Target, an HK97 gp10 family phage protein from Methanobrevibacter: MSMEALIDDATLLAGLQNKADRLPEELKNLVNTAAFAVDEEVKKAAPVVTGNLQGATSIDNLSDFEKRIFVDEGIAPYAIYVIKGTKAHDIYPKGIGTFHAGQQITKGSALWWPGADHPYRVVHHPGTEANDYFATGVANAQVDIDRAVDDFKSWIME

Starting design, a 64-residue minibinder: MRARKHAELLKILFEALEEIDGSTSPTSESWYDDSAIHISVAGRVLRRIARELRELIREAERER

A model of the two together, with the target as the first chain:
């Protein structure tokens, strides 16, 4: 084995040690990049008409290598129904009685909201179609995630 | 040859990656968990990288 071959092996080993030392930070950066992409795309995909879904969406930093994009139920407790949809159902006034589905309507008890043209004793809600905007956001984030993964692979192969 | 030594380097990095991947929470392998409105990023990203590193190692070992 020549002296140049021994020096080349030492150089290669030093490069390996440097990459091994850097690996935790590079993985942390990759996970952060993916989390930010998902957070951004989930917020873009959220239905705007409900108003609070974007503001309720946050990143939870569980560890250096584990991020979670979630909806704060304290801010948007209805988010699961947006995602899963609802079946047709009746809505009754909050009150002292029940009428059909366990609610009773009494004089002076009625449903009223901004934009209603009159108070209602019951509202027959036709249900809502499912809108899994989280899945949509993840799908839209894949381009940025793919790019970040490719950059990480390029760093590994250097 | 540099190709064989490169494969050995990749294996060492792959083992380090597996140790980090094994230390993360075993959260959902999907992007979405039905019981809660959240998406875990760590497991899916790390497993994707592990698969791609294995393939790179196999390619490097085939070169002579």
């Amino acid at each position: 084995m020549s002296m140049e071959a021994l020096i080349d092996d030492a150089t290669l080993l030093a490069g390996l040690q440097n990459k091994a030392d850097r690996l935790p930070e590079e993985l942390k950066n990759l996970v952060n990049t993916a989390a930010f992409a998902v957070d951004e795309e989930v917020k873009k995909a959220a239905p705007v008409v409900t108003g609070n879904l974007q503001g309720a969406t946050s990143i939870d930093n569980l560890s250096d290598f584990e991020k979670r994009i979630f909806v704060d139920e304290g801010i948007a407790p209805y988010a699961i129904y947006v995602i899963k949809g609802t079946k047709a159902h009746d809505i009754y006034p909050k009150g002292i009685g029940t009428f059909h589905a366990g609610q009773q309507i009494t004089k002076g008890s009625a449903l009223w909201w901004p934009g209603a043209d009159h108070p209602y004793r019951v509202v027959h809600h036709p249900g809502t179609e499912a809108n899994d905007y989280f899945a949509t956001g993840v799908a839209n984030a894949q381009v940025d995630i793919d790019r970040a993964v490719d950059d990480f692979k390029s760093w590994i192969m250097e | 040859m540099r190709a064989r030594k490169h494969a050995e380097l990749l294996k060492i990095l792959f083992e380090a990656l597996e140790e980090i991947d094994g230390s993360t929470s075993p959260t959902s392998e999907s992007w979405y968990d039905d019981s809660a409105i959240h998406i875990s990023v760590a497991g899916r990203v790390l497993r994707r990288i592990a698969r791609e590193l294995r393939e790179l190692i196999r390619e490097a070992e085939r070169e002579r």

The site on the target combines a largely hydrophobic helical surface, including L23, L27, V31, F152 and I156, with an exposed strand around K67 to V71. All structures and binding changes here are computed predictions, not measurements. Substitutions always refer to the binder.

## Step 1

Q: What do L13M and A42G do to the starting design?

A: They bring a predicted gain and are kept. The start has no reliably modelled placement, so earlier contacts are unknown. In the first helix, flexible M13 lies against target K19, L23, W155 and I156. In the second, G42 only grazes target V31, F65 and E66, perhaps allowing a close approach.

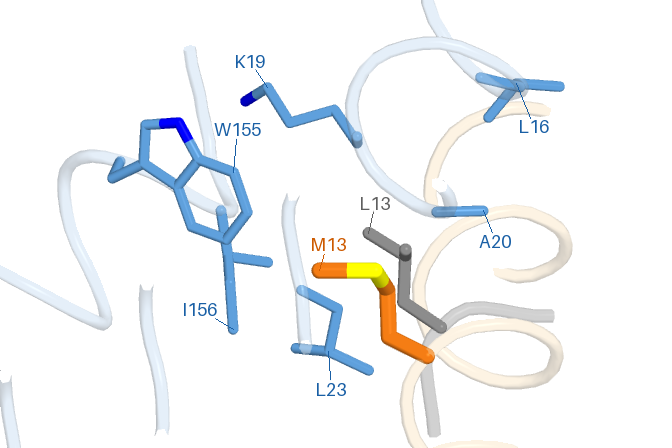
L13M near target L23, W155 and I156, with the old side chain gray, the new one orange and target residues blue. These views use one predicted model apiece and draw its polar contacts as dashes; the discussion ignores those that don't recur across predictions.

## Step 2

Q: What follows from adding K5E, A16E and I49V?

A: Predicted affinity rises, and all three stay. E16 reaches target L23 and P24, where alanine hardly made contact, and the backbone of binder residues 41 to 43 gains hydrogen bonds to target E66. These may outweigh two losses: E5 gives up a salt bridge to target D9, and V49 keeps target F152 but leaves L30 and V149.

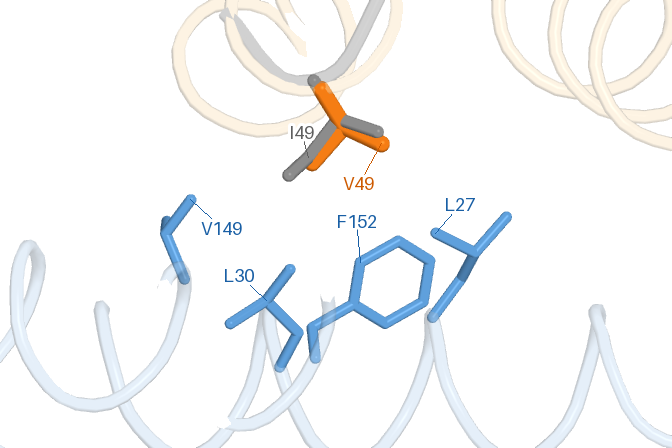
I49V near target L30, V149 and F152.

## Step 3

Q: How does the design fare with E5Y and H38W?

A: It scores above the best design so far and replaces it. Y5 adds target L16 to its contact with L12. On the binder's second strand, W38 meets target R68 and F70 as histidine did, but its broader ring plausibly covers them better.

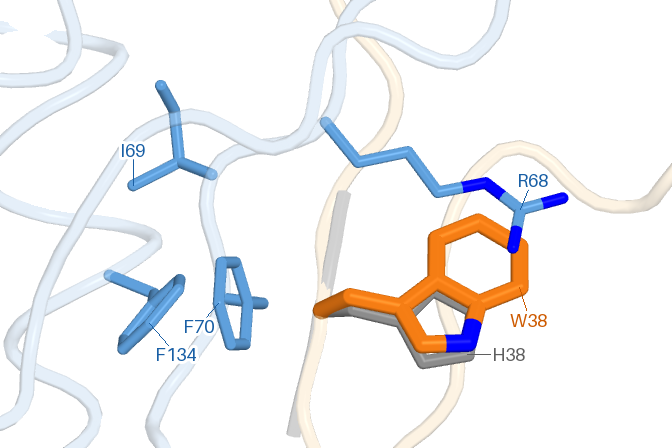
H38W beside target R68 and F70.

## Step 4

Q: What about L9F with Y32F?

A: The predicted loss is large, and both are dropped. F9 still touches target L16 and K19. On the first strand, F32 lacks the hydroxyl that probably bonded tyrosine to target D132, and the backbone hydrogen bond to K84 also goes. New contact with target I80 apparently cannot compensate.

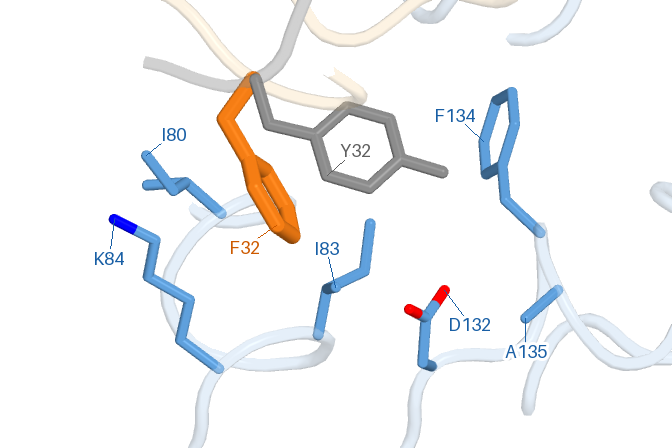
Y32F near target I83, K84 and D132.

## Step 5

Q: Where do L9D, I37L and V45L lead?

A: The result is expected to be a much weaker binder and is set aside. D9 places a charge against hydrophobic target L16 and loses K19. L37 retains backbone pairing with target V71 but loses side-chain contact with V71, E73 and F134. L45 meets target L30 and V31, as valine did.

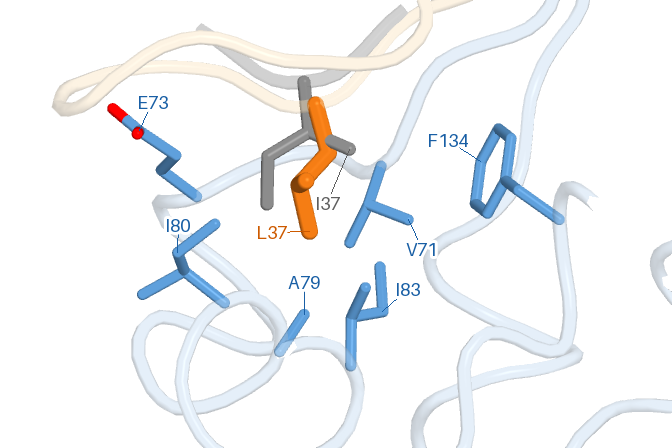
I37L among target V71, I80 and F134.

## Step 6

Q: What is the effect of I12L, M13L and D33E?

A: They are expected to reduce affinity and are not kept. L13 retains only target L23, losing K19, W155 and I156, which suggests that methionine's reach matters. L12 still touches target L16, while E33 loses a faint contact with target E73 and I80.

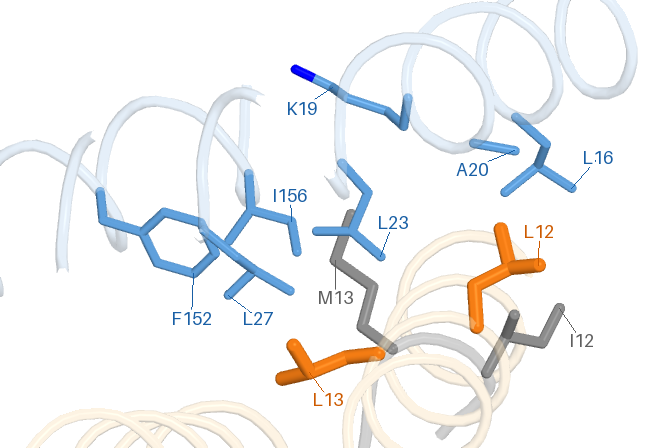
M13L and I12L near target L16, L23 and I156.

## Step 7

Q: What happens when L9F is paired with R48L?

A: Predicted affinity falls sharply, so neither stays. F9 adds contact with target A20. In the second helix, however, L48 loses arginine's salt bridge to target D146 and its contact with V149, merely brushing Q142 and I145. A short, uncharged side chain seems poorly matched to this acidic spot.

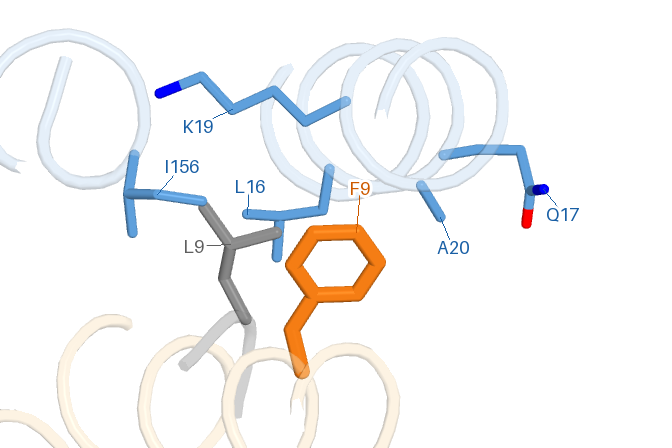
L9F near target L16, K19 and A20.

## Step 8

Q: How do Y5E, L17V and I37V compare?

A: Together they are expected to enhance affinity, giving a new best design so far. V17 keeps target L27. V37 holds target V71, I80 and F134 but releases E73, A79 and I83, and E5 only skims target L16. These reduced contacts do not explain the gain, though binder R2 now forms a salt bridge with target D9 and binder M1 reaches L16.

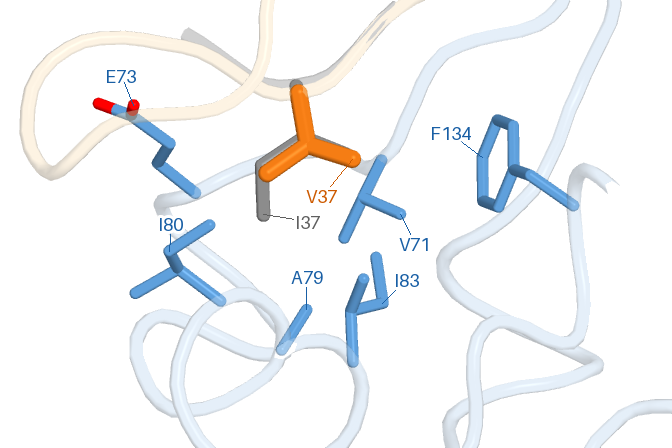
I37V among target V71, I80 and F134.

## Step 9

Q: What comes of H6A, L9V and R48K?

A: This set scores below the best design so far and is discarded. Little A6 loses target M157, while V9 keeps target L16. K48 preserves the salt bridge to target D146, so the cost may lie elsewhere, perhaps in binder I39 and V41 both leaving target I69.

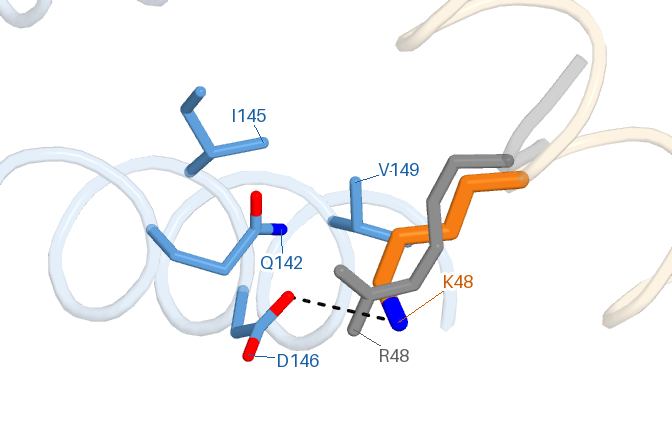
R48K beside target D146 and V149.

## Step 10

Q: What do V37M and E52F bring?

A: They bring a predicted loss and are not retained. M37 trades side-chain contact with target V71 and F134 for E73 and A79. F52 adds hydrophobic contact with target I156 and M157 but cannot form glutamate's salt bridge to K153. Either trade could be responsible.

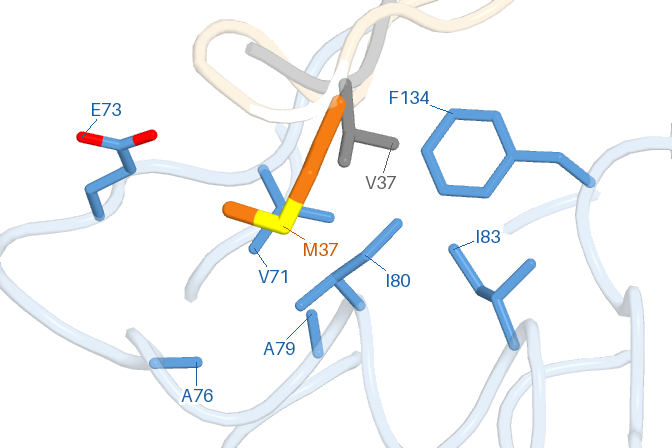
V37M near target V71, A79 and F134.

## Step 11

Q: How do S35D and W38V turn out?

A: The design is expected to be a far weaker binder, and both are rejected, even though D35 gains a loop salt bridge to target K94. V38 still touches target R68 and F70, but it probably covers much less of them than an aromatic ring does.

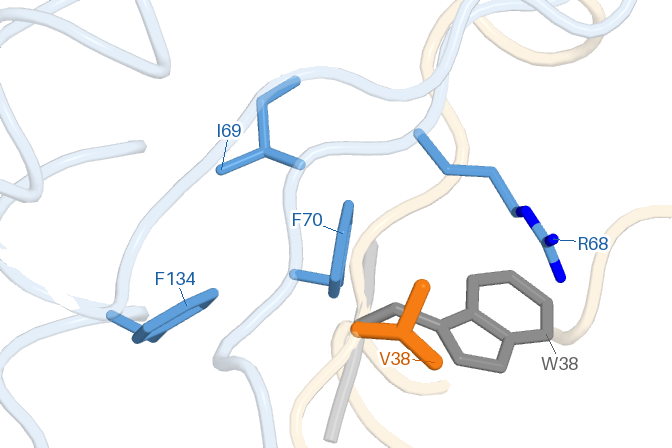
W38V beside target R68 and F70.

## Step 12

Q: What changes with A3K, D21R and S35E?

A: Predicted affinity falls, and none is kept. Positions 3 and 21 have no lasting target contact before or after. E35 just grazes target I80 and acidic E73, where repulsion is possible. Binder I39 and V41 also lose target I69, but the contacts give no clear cause.

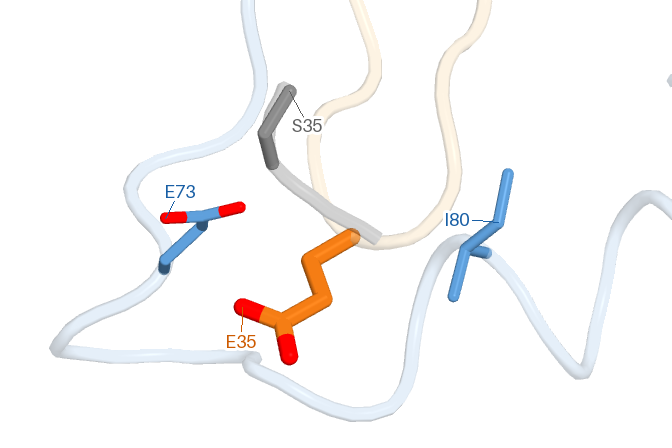
S35E near target E73 and I80.

## Step 13

Q: What is the outcome of V41A and V45T?

A: A large loss is predicted, and both valines remain. In the second helix, A41 keeps its backbone bond to target K67 but no longer reaches target V38 or I69. More polar T45 holds target L30 and loses V31. Both probably leave this hydrophobic patch less well filled.

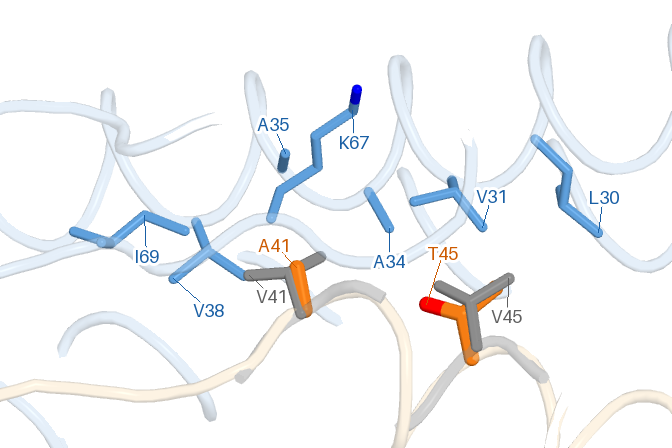
V41A and V45T near target V31, V38 and I69.

## Step 14

Q: How does the design respond to E5G, E52D and L53F?

A: It scores far below the best design so far, which stands. D52 keeps the salt bridge to target K153, and F53 gains contact with target F152 and I156, so neither offers an obvious explanation. G5 leaves the target and may loosen the first helix, consistent with binder M1 and R2 losing their partners.

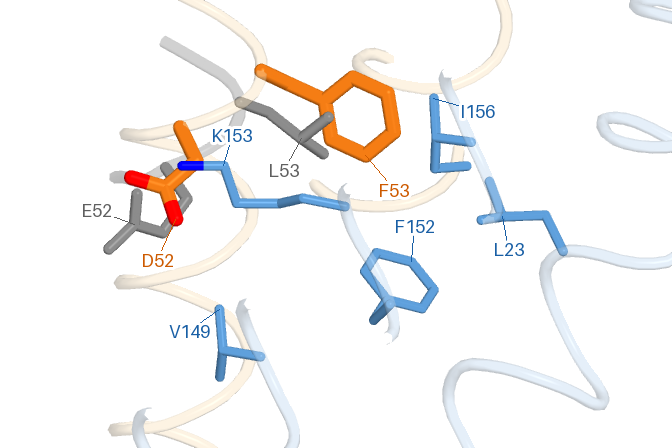
E52D and L53F near target F152, K153 and I156.

## Step 15

Q: What results from R2Y and V17Y?

A: They are expected to reduce affinity greatly and are dropped. Neither tyrosine makes steady contact: position 2 loses its salt bridge to target D9, and position 17 loses target L27. Binder M13 also leaves target K19 and I156, suggesting a displaced first helix.

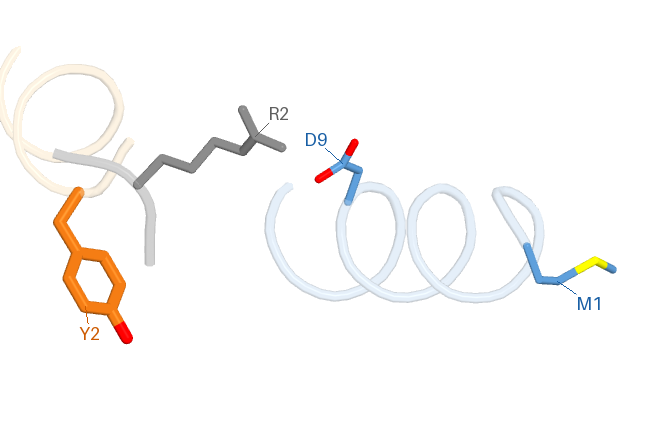
R2Y near target M1 and D9.

## Step 16

Q: And V17F together with V37M?

A: Predicted affinity falls steeply, so neither is adopted. F17 still meets target L27, but neighboring binder E16 loses target P24, hinting that a ring is too bulky here. M37 touches target I80 and I83 while again losing side-chain contact with V71 and F134.

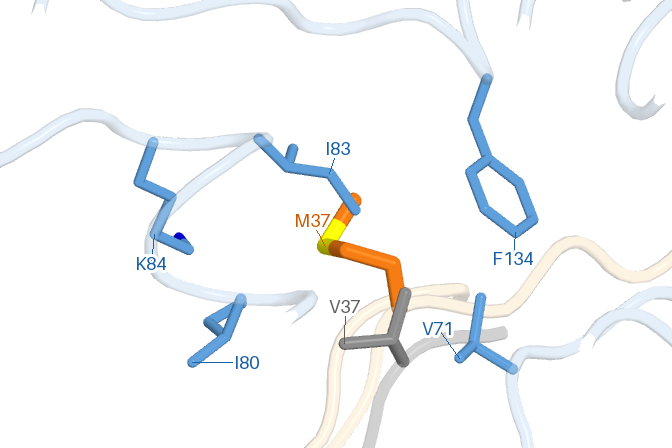
V37M near target V71, I83 and F134.

## Step 17

Q: What do E5K, Y32H and E52L amount to?

A: They amount to a predicted loss and are left out. K5 touches target L12. H32, like phenylalanine earlier, loses the hydrogen bonds to target D132 and K84. L52 adds target F152 but forfeits the K153 salt bridge. The added contacts seem not to repay these polar ones.

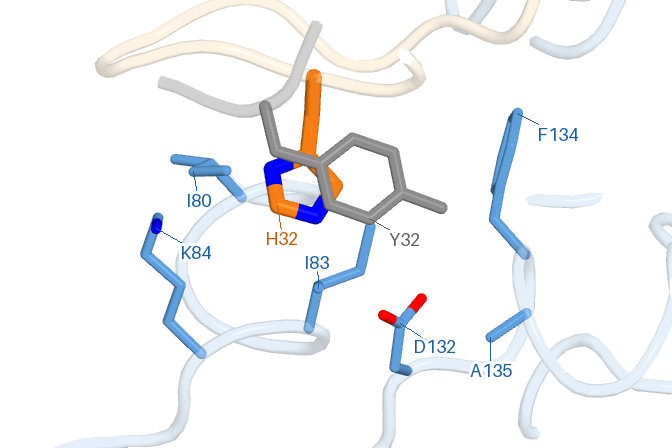
Y32H near target I83, K84 and D132.

## Step 18

Q: Where do V37M, I39S and R48N leave the design?

A: It is expected to be a much weaker binder, and none carries forward. M37 loses target F134. Small, polar S39 loses side-chain contact with target I69, and neutral N48 loses the D146 salt bridge. Backbone pairing with target I69 and V71 survives, suggesting that pairing alone is not enough.

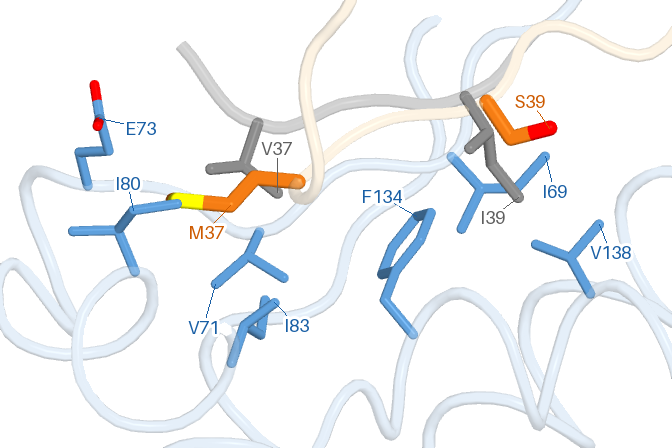
V37M and I39S near target I69, V71 and F134.

## The resulting design

The best design overall comes from step 8: MRAREHAELLKIMFEEVEEIDGSTSPTSESWYDDSAVWISVGGRVLRRVARELRELIREAERER

It carries K5E, L13M, A16E, L17V, I37V, H38W, A42G and I49V. It scores far above the start, and its interface is confidently predicted.

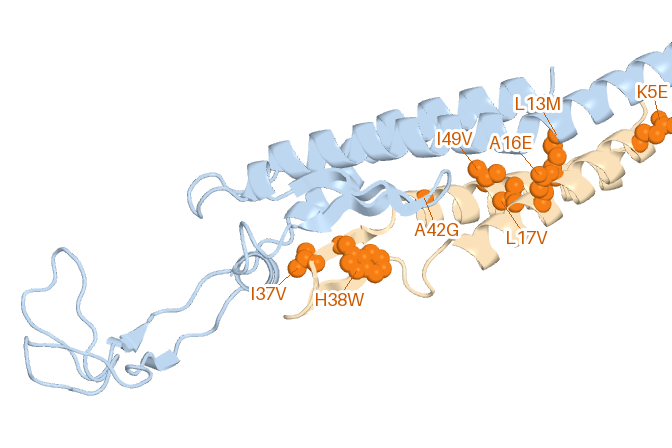
The final complex, with the target pale blue, the binder pale orange and side chains that differ from the start as orange spheres.

## What this target wants

Every step combines substitutions, so preferences at single positions are inferences. The predictions favor a binder whose residues 37 to 42 form backbone bonds with target V71, I69 and K67. They favor a β-branched side chain at 37, a large aromatic at 38 over target R68 and F70, and hydrophobic I39, V41 and V45 against the patch formed by target V31, V38, I69 and F134.

In the first helix, they favor leucine at 9 against target L16, methionine at 13 reaching W155 and I156, and a modest aliphatic side chain at 17 against L27. Polar anchors complete the interface: binder Y32 hydrogen bonds to target D132, and binder R2, R48 and E52 form salt bridges with target D9, D146 and K153, respectively.

The predictions argue against trading those anchors for hydrophobic contact, placing rings at 9 or 17, using methionine or leucine at 37, or shrinking the side chains at 38, 39 and 41.